Edits to a nanobody modelled against a DUF2247 family protein

The target was a DUF2247 family protein from Pseudomonas citronellolis, possibly a single domain of it: MVLDGGFCFSEAPWLGWGDIAYGLEHGFLSPVGVVEYAVEGLSAESPVEEYELACMTGDDASDVRECVGRLAASSAQDIEEAKKSWIFLIFLWVFNNKNKYRDPLGVLRSCMRILIIQSLLLL

The starting nanobody, numbered sequentially like the target, was: QVQLVESGGGLVQAGDSLRLSCAASGRTDDTSFMGWFRQAPGKERERVASIIIRRDRIDYADSVKGRFTISRDNAKRTLYLQMNTLKPEDTAVYYCAAIFDDKPLYWGQGTQVTVSS

Modelled complex:
Amino acid sequence: MVLDGGFCFSEAPWLGWGDIAYGLEHGFLSPVGVVEYAVEGLSAESPVEEYELACMTGDDASDVRECVGRLAASSAQDIEEAKKSWIFLIFLWVFNNKNKYRDPLGVLRSCMRILIIQSLLLL
Amino acid sequence: QVQLVESGGGLVQAGDSLRLSCAASGRTDDTSFMGWFRQAPGKERERVASIIIRRDRIDYADSVKGRFTISRDNAKRTLYLQMNTLKPEDTAVYYCAAIFDDKPLYWGQGTQVTVSS
Repeated sequence: MVLDGGFCFSEAPWLGWGDIAYGLEHGFLSPVGVVEYAVEGLSAESPVEEYELACMTGDDASDVRECVGRLAASSAQDIEEAKKSWIFLIFLWVFNNKNKYRDPLGVLRSCMRILIIQSLLLL
Repeated sequence: QVQLVESGGGLVQAGDSLRLSCAASGRTDDTSFMGWFRQAPGKERERVASIIIRRDRIDYADSVKGRFTISRDNAKRTLYLQMNTLKPEDTAVYYCAAIFDDKPLYWGQGTQVTVSS
């Protein structure tokens, strides 16, 4: 399941680049979604790397991953906080779009399996 | 080496229109981003409208959608902001900003727009 970058920006203003990198790695955001997230967040205070990312196309998937990696490396990363943020976003997305899914609970179960399995592997 | 110069600001009444211009001088061949930002007294500078050149993508702040139009003239190296149906809350210093050749964001000096009720 892939969420929209604009949705992630509007519904989770606390996300850091480590959280975005996590979602990209686990398939909750596409490279296009990451670029859209960057576009939505551009401000006068944004560093040049965020402008670089916002100016990419989704066709540059390896460039997007590399740029997000550099942005994420400059900030502290907390994997458990990233998981909480993605659980919230996935739940909210499915809730807002439940009539678009044949089995909304099944979709949630599949996404939670990904997040739970990753926690167990890190032990 | 690159300069951005805004013009077209002024004092107007609510409901009026203004057109801001931003002239770029110097080497501007590899422009990736251009935009208009504004800063009202006591507030942080905010993005008003922007163009991502490579993708021909235009974005507006929610507060100006339907009222403001960003455009540019490549031949004249000029960025425009057409501001219609101006409101007192649009009162701010308006800044042109751009990225050339992967360098940091360049800023103009700003032009004052004041909208009286």

All structures and binding outcomes here were computed, and none was measured by experiment.

Mutant 1 (S32F, I52L, R57K) was predicted to bind far more weakly than the starting design, the first reference, and had no reliable pose. In the binder, CDR1 residue S32 had grazed target C55, while in CDR2, I52 had packed against target V39, A54 and C55 and R57 had formed a salt bridge with target E36. A bulky ring beside a reshaped aliphatic side chain may have crowded C55.

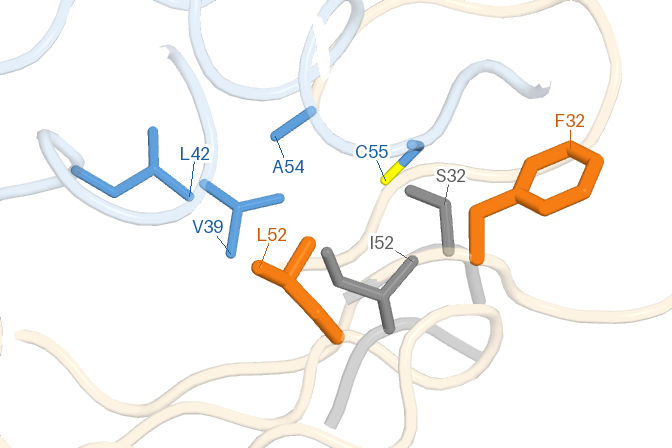
I52L and S32F near target V39, L42, A54 and C55, with old side chains gray, new ones orange and target residues blue. In every panel, a dashed line is a polar contact in that particular model; the text follows the consensus of the predictions, so the two can differ.

In mutant 2 (F33L, R55L, R57K), computed binding fell steeply and the pose became uncertain. CDR1 residue F33 had rested on target L42 and Y51, and CDR2 residue R55 had hydrogen-bonded to the backbone of target A54 and M56. Leucine supplies neither the broad aromatic face nor the hydrogen bond donors.

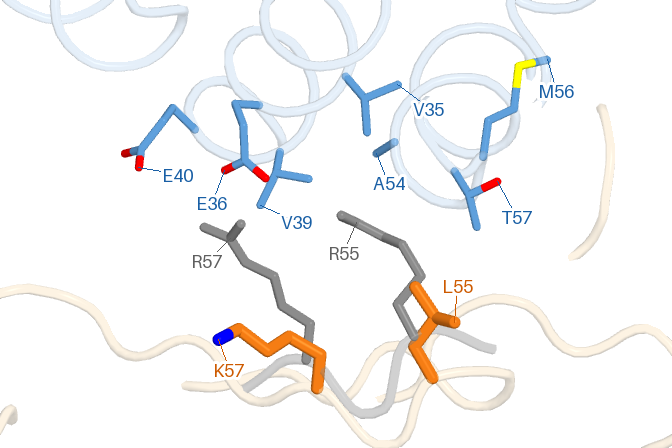
R55L and R57K laid onto the reference pose, near target E36, E40, A54, M56 and T57.

Mutant 3 (F33M, D59L, I99V) was expected to be a much weaker binder and could not be placed reliably. Replacing CDR2 residue D59 removed a negative charge near target E40, but F33 and CDR3 residue I99 had both packed on target Y51, and their replacements may have covered it poorly.

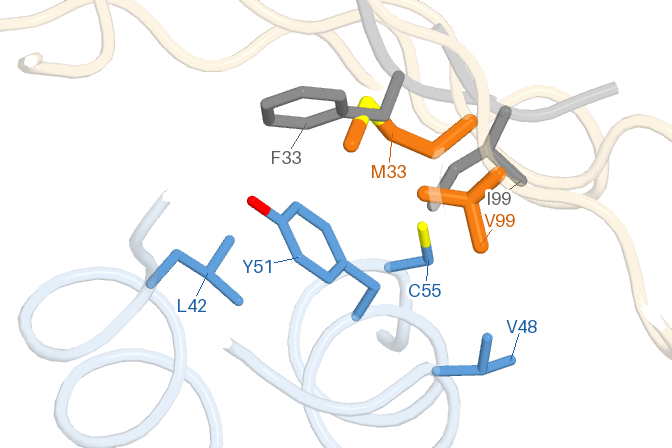
F33M and I99V near target L42, V48, Y51 and C55.

Mutant 4 (F33L, I52L, D59A) was predicted to diminish binding greatly, with no dependable pose. Any relief of repulsion from target E40 was probably outweighed by reshaping two side chains on the hydrophobic patch of target V39, L42, Y51, A54 and C55.

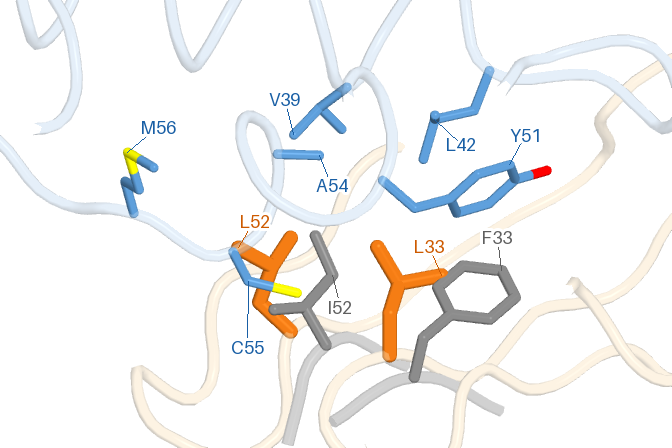
I52L and F33L near target V39, L42, Y51, A54 and C55.

With mutant 5 (S32N, I99L, K103R), computed binding went up, and this became the reference. Binder N32 packed against target C55, which serine had only brushed, and L99 kept the contact with target Y51 while reaching target E52. In CDR3, K103 had lightly touched target V48, whereas R103 lay against target E52 and formed a salt bridge with it. Closer coverage of this helix plausibly helped, although no edit was tested alone.

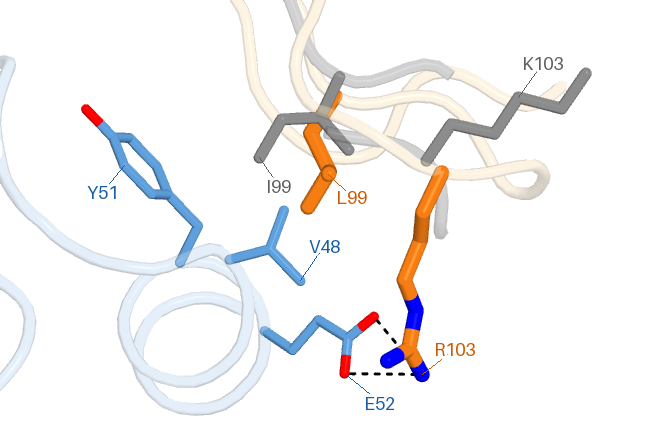
I99L and K103R near target V48, Y51 and E52.

Mutant 6 (F33M, R55V, R103H) sent computed binding sharply down and left the pose unresolved. It removed the ring from target L42 and Y51, along with two arginines that in this reference paired with target E36 (R55) and E52 (R103). Neither valine nor the mostly neutral histidine readily forms a salt bridge.

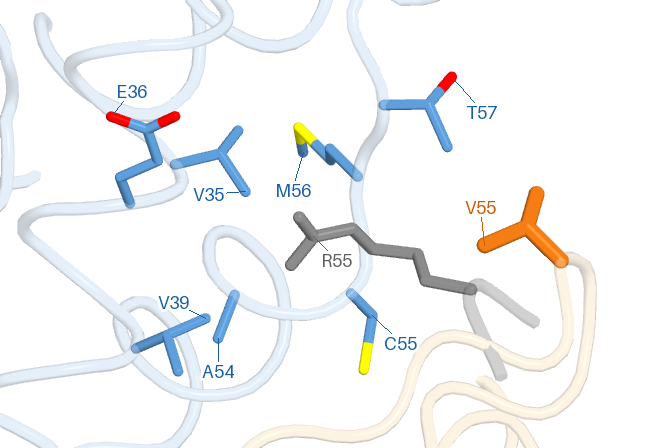
R55V near target E36, A54, M56 and T57.

Mutant 7 (N32S, R57G, L99A) was expected to be a far weaker binder, lacking a trustworthy pose. R57 had bridged target E36 and E40, and glycine has no side chain to do so. Serine and alanine probably also left gaps at target C55, Y51 and E52.

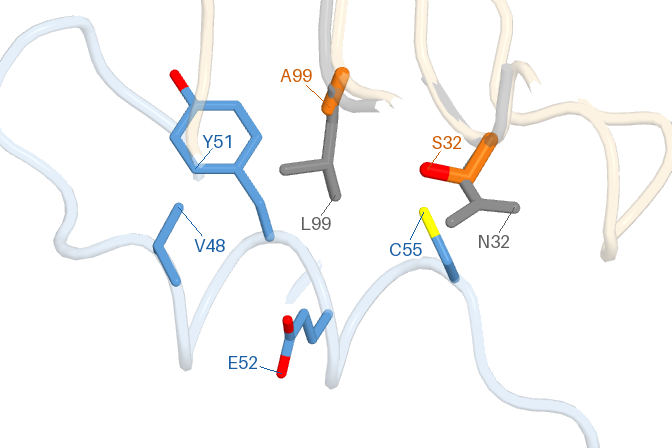
L99A and N32S laid onto the reference pose, near target Y51, E52 and C55.

Mutant 8 (N32A, F33I, L105V) was predicted to diminish binding severely, and its placement was uncertain. N32 had packed on target C55, and both F33 and CDR3 residue L105 on target Y51. Smaller side chains may have fallen short of these partners.

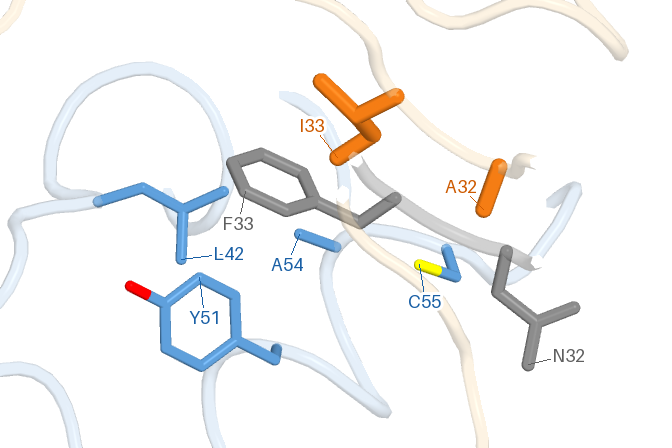
F33I and N32A near target L42, Y51, A54 and C55.

For mutant 9 (R55K, D59K, L99I), computed binding dropped a long way and no firm pose emerged. Lysine kept the charge of R55, which had engaged target E36 and the A54 backbone, and D59 had only skimmed target V39. Isoleucine, branched nearer the backbone, may have lost leucine's reach to target E52, but the starting design had accommodated it, so the contacts did not explain a fall this large.

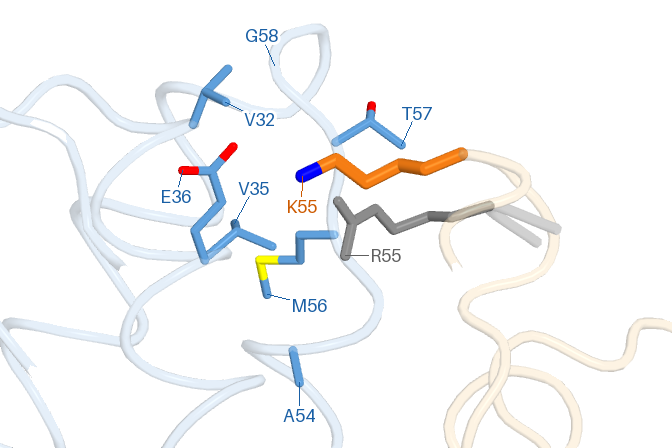
R55K near target E36, A54, M56 and T57.

Mutant 10 (R54K, D59F, P104R) was predicted to boost binding and was carried forward as the reference. CDR2 residue R54 had formed a salt bridge with target D60, whereas K54 merely grazed target C55. Binder F59 brushed target E40, and CDR3 residue R104, like the proline, hardly met target V48. Elsewhere, framework R47 gained packing and a backbone hydrogen bond with target L42, and contact with target V39 passed from binder I52 to R57. The gain may have come from this resettling, or from added net positive charge facing an acidic surface.

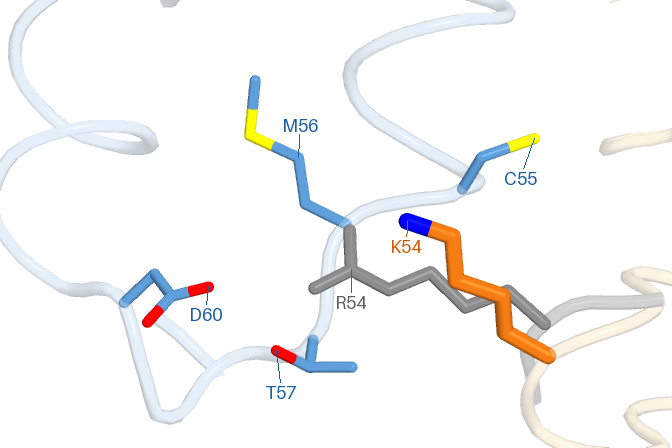
R54K near target C55, M56, T57 and D60.

Mutant 11 (F33I, R57F, L99V) was expected to be a much weaker binder, with no credible pose. Phenylalanine could not retain the salt bridges from R57 to target E36 and E40, and two smaller, β-branched residues probably fitted less well around target Y51.

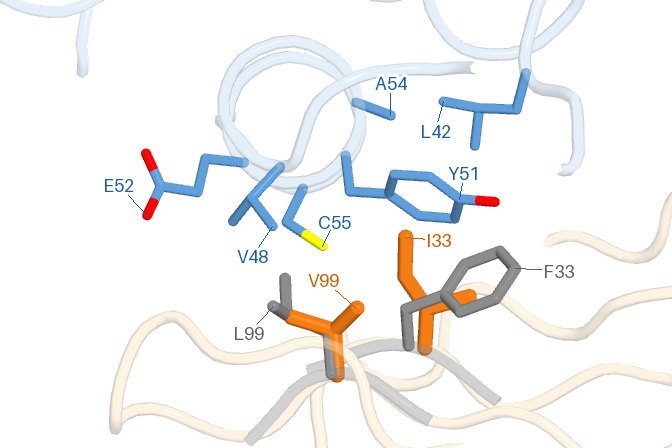
F33I and L99V near target L42, Y51 and E52.

Computed binding went down heavily in mutant 12 (L99G, R103Q, L105R), whose pose was indeterminate. These CDR3 positions had together covered target Y51 and E52. The edits removed one leucine, put a charge in place of another and neutralized the partner of E52, probably dismantling that patch.

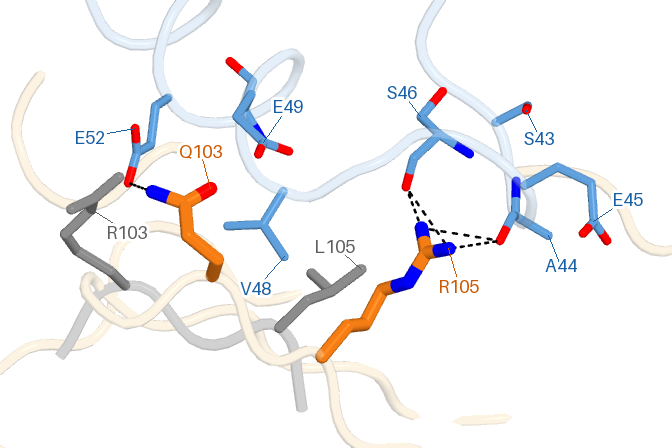
L105R and R103Q near target E45, V48, E49 and E52.

Mutant 13 (F59D, R103K, R104L) left predicted binding about the same, and the reference was kept. Binder K103 still packed on target E52, without arginine's salt bridge or its unfavorable proximity to target R70. Positions 59 and 104 remained marginal contacts. Binder R47 stopped packing on target L42, and target V39 returned from R57 to I52. Neither the salt bridge nor those packing contacts therefore appeared essential.

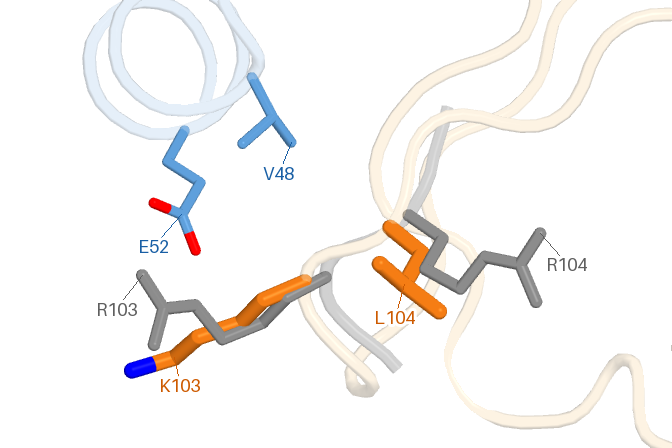
R103K and R104L near target V48 and E52.

Mutant 14 (N32L, R55V, R57Y) also made little difference to computed binding and was not adopted. Binder L32 still packed on target C55, and Y57 on target V39, while K54 came to rest on target T57, which V55 only brushed. The salt bridges to target E36 and E40 and the hydrogen bonds from R55 were lost. Nonpolar packing may have compensated, which suggested that earlier losses involving these arginines owed much to accompanying edits.

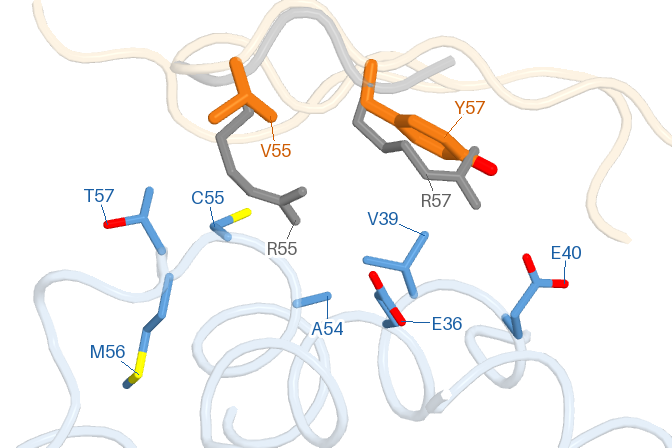
R55V and R57Y near target E36, V39, E40 and T57.

Mutant 15 (I52E, L99I, R103A) was predicted to diminish binding drastically and gave no reliable pose. Binder I52 had packed on target A54 and C55, where a carboxylate would probably be costly to bury. The other edits altered both side chains lying against target E52.

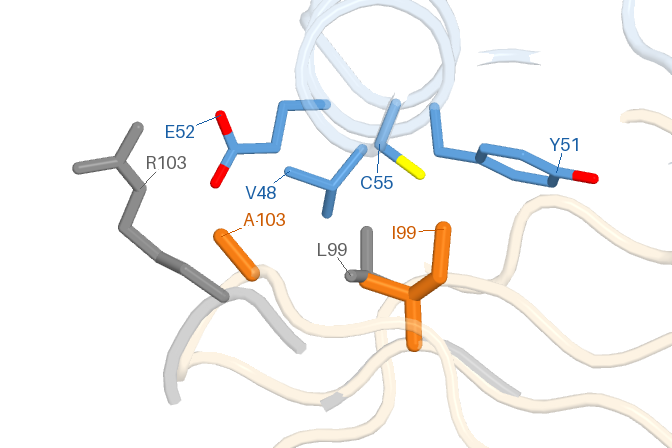
L99I and R103A laid onto the reference pose, near target V48, Y51 and E52.

In mutant 16 (R55K, L99S, R103K), computed binding plunged and the pose was in doubt. Since lysine at 103 and even valine at 55 had been tolerated in other combinations, the likeliest cause was the small, polar serine replacing leucine against target Y51 and E52.

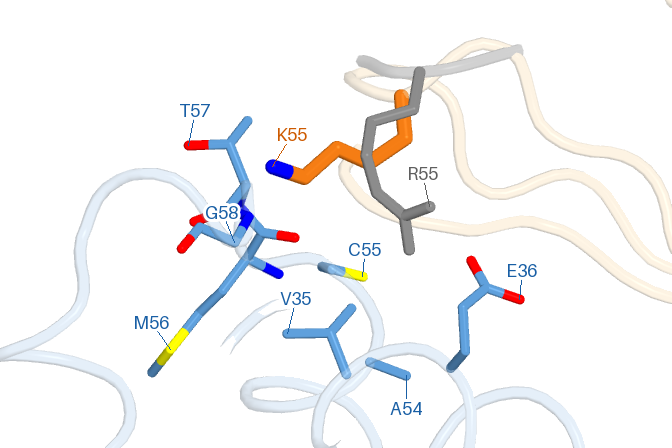
R55K laid onto the reference pose, near target E36, A54, M56 and T57.

Mutant 17 (F33S, L99I, R104N) was expected to be a far weaker binder and could not be positioned with confidence. R104 had scarcely touched target V48, so the loss more plausibly arose at target L42 and Y51, where serine could not fill the space of the F33 ring.

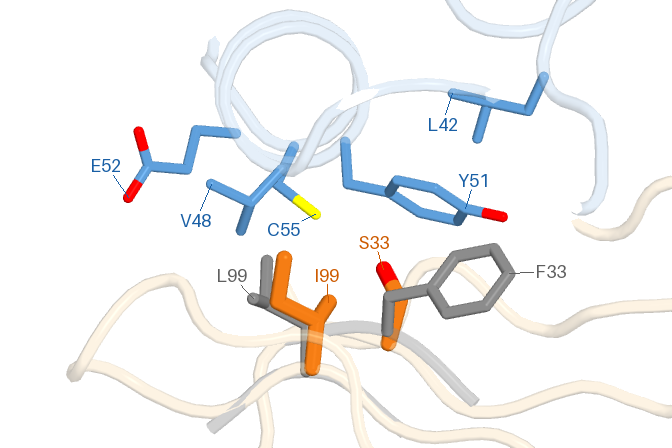
L99I and F33S laid onto the reference pose, near target L42, Y51 and E52.

The best design was mutant 10, which carried S32N, R54K, D59F, I99L, K103R and P104R. It was predicted to bind better than the start, with a confidently modelled interface, and its sequence was: QVQLVESGGGLVQAGDSLRLSCAASGRTDDTNFMGWFRQAPGKERERVASIIIKRDRIFYADSVKGRFTISRDNAKRTLYLQMNTLKPEDTAVYYCAALFDDRRLYWGQGTQVTVSS

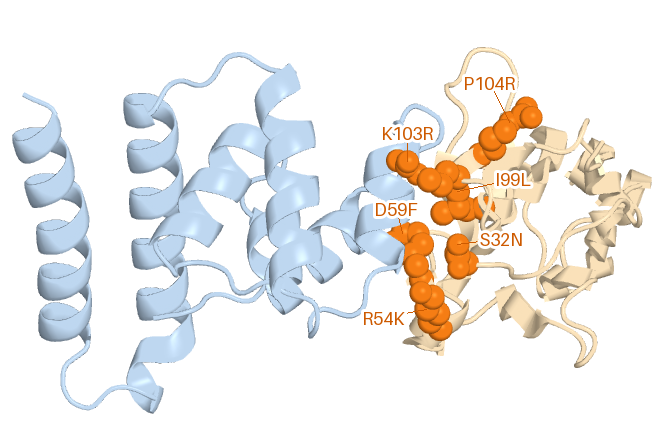
The final complex, with the target pale blue, the binder pale orange and side chains that differ from the start as orange spheres.

Overall, the predictions favored a close hydrophobic fit around target L42, Y51, A54 and C55, supplied by an aromatic F33, an aliphatic I52 and leucines at binder positions 99 and 105. Every mutant with a large predicted loss altered position 33, 52 or 99, though always alongside other edits. Framework F37, R45 and W107 packed on target A44, and R47 hydrogen-bonded to the backbone of target V39, E40 and L42; none of these binder residues was varied.

Around that core, the predictions favored asparagine or leucine at binder position 32 against target C55, and a long basic side chain at 103 beside target E52. Arginines at 55 and 57 suited target E36 and E40 but were replaceable in a mutant that retained nearby packing, and positions 54, 59 and 104 tolerated some variation. The changes to avoid, on these predictions, were removing the ring at 33, shrinking or reshaping the aliphatic core residues, and placing charged or small polar side chains on the hydrophobic patch.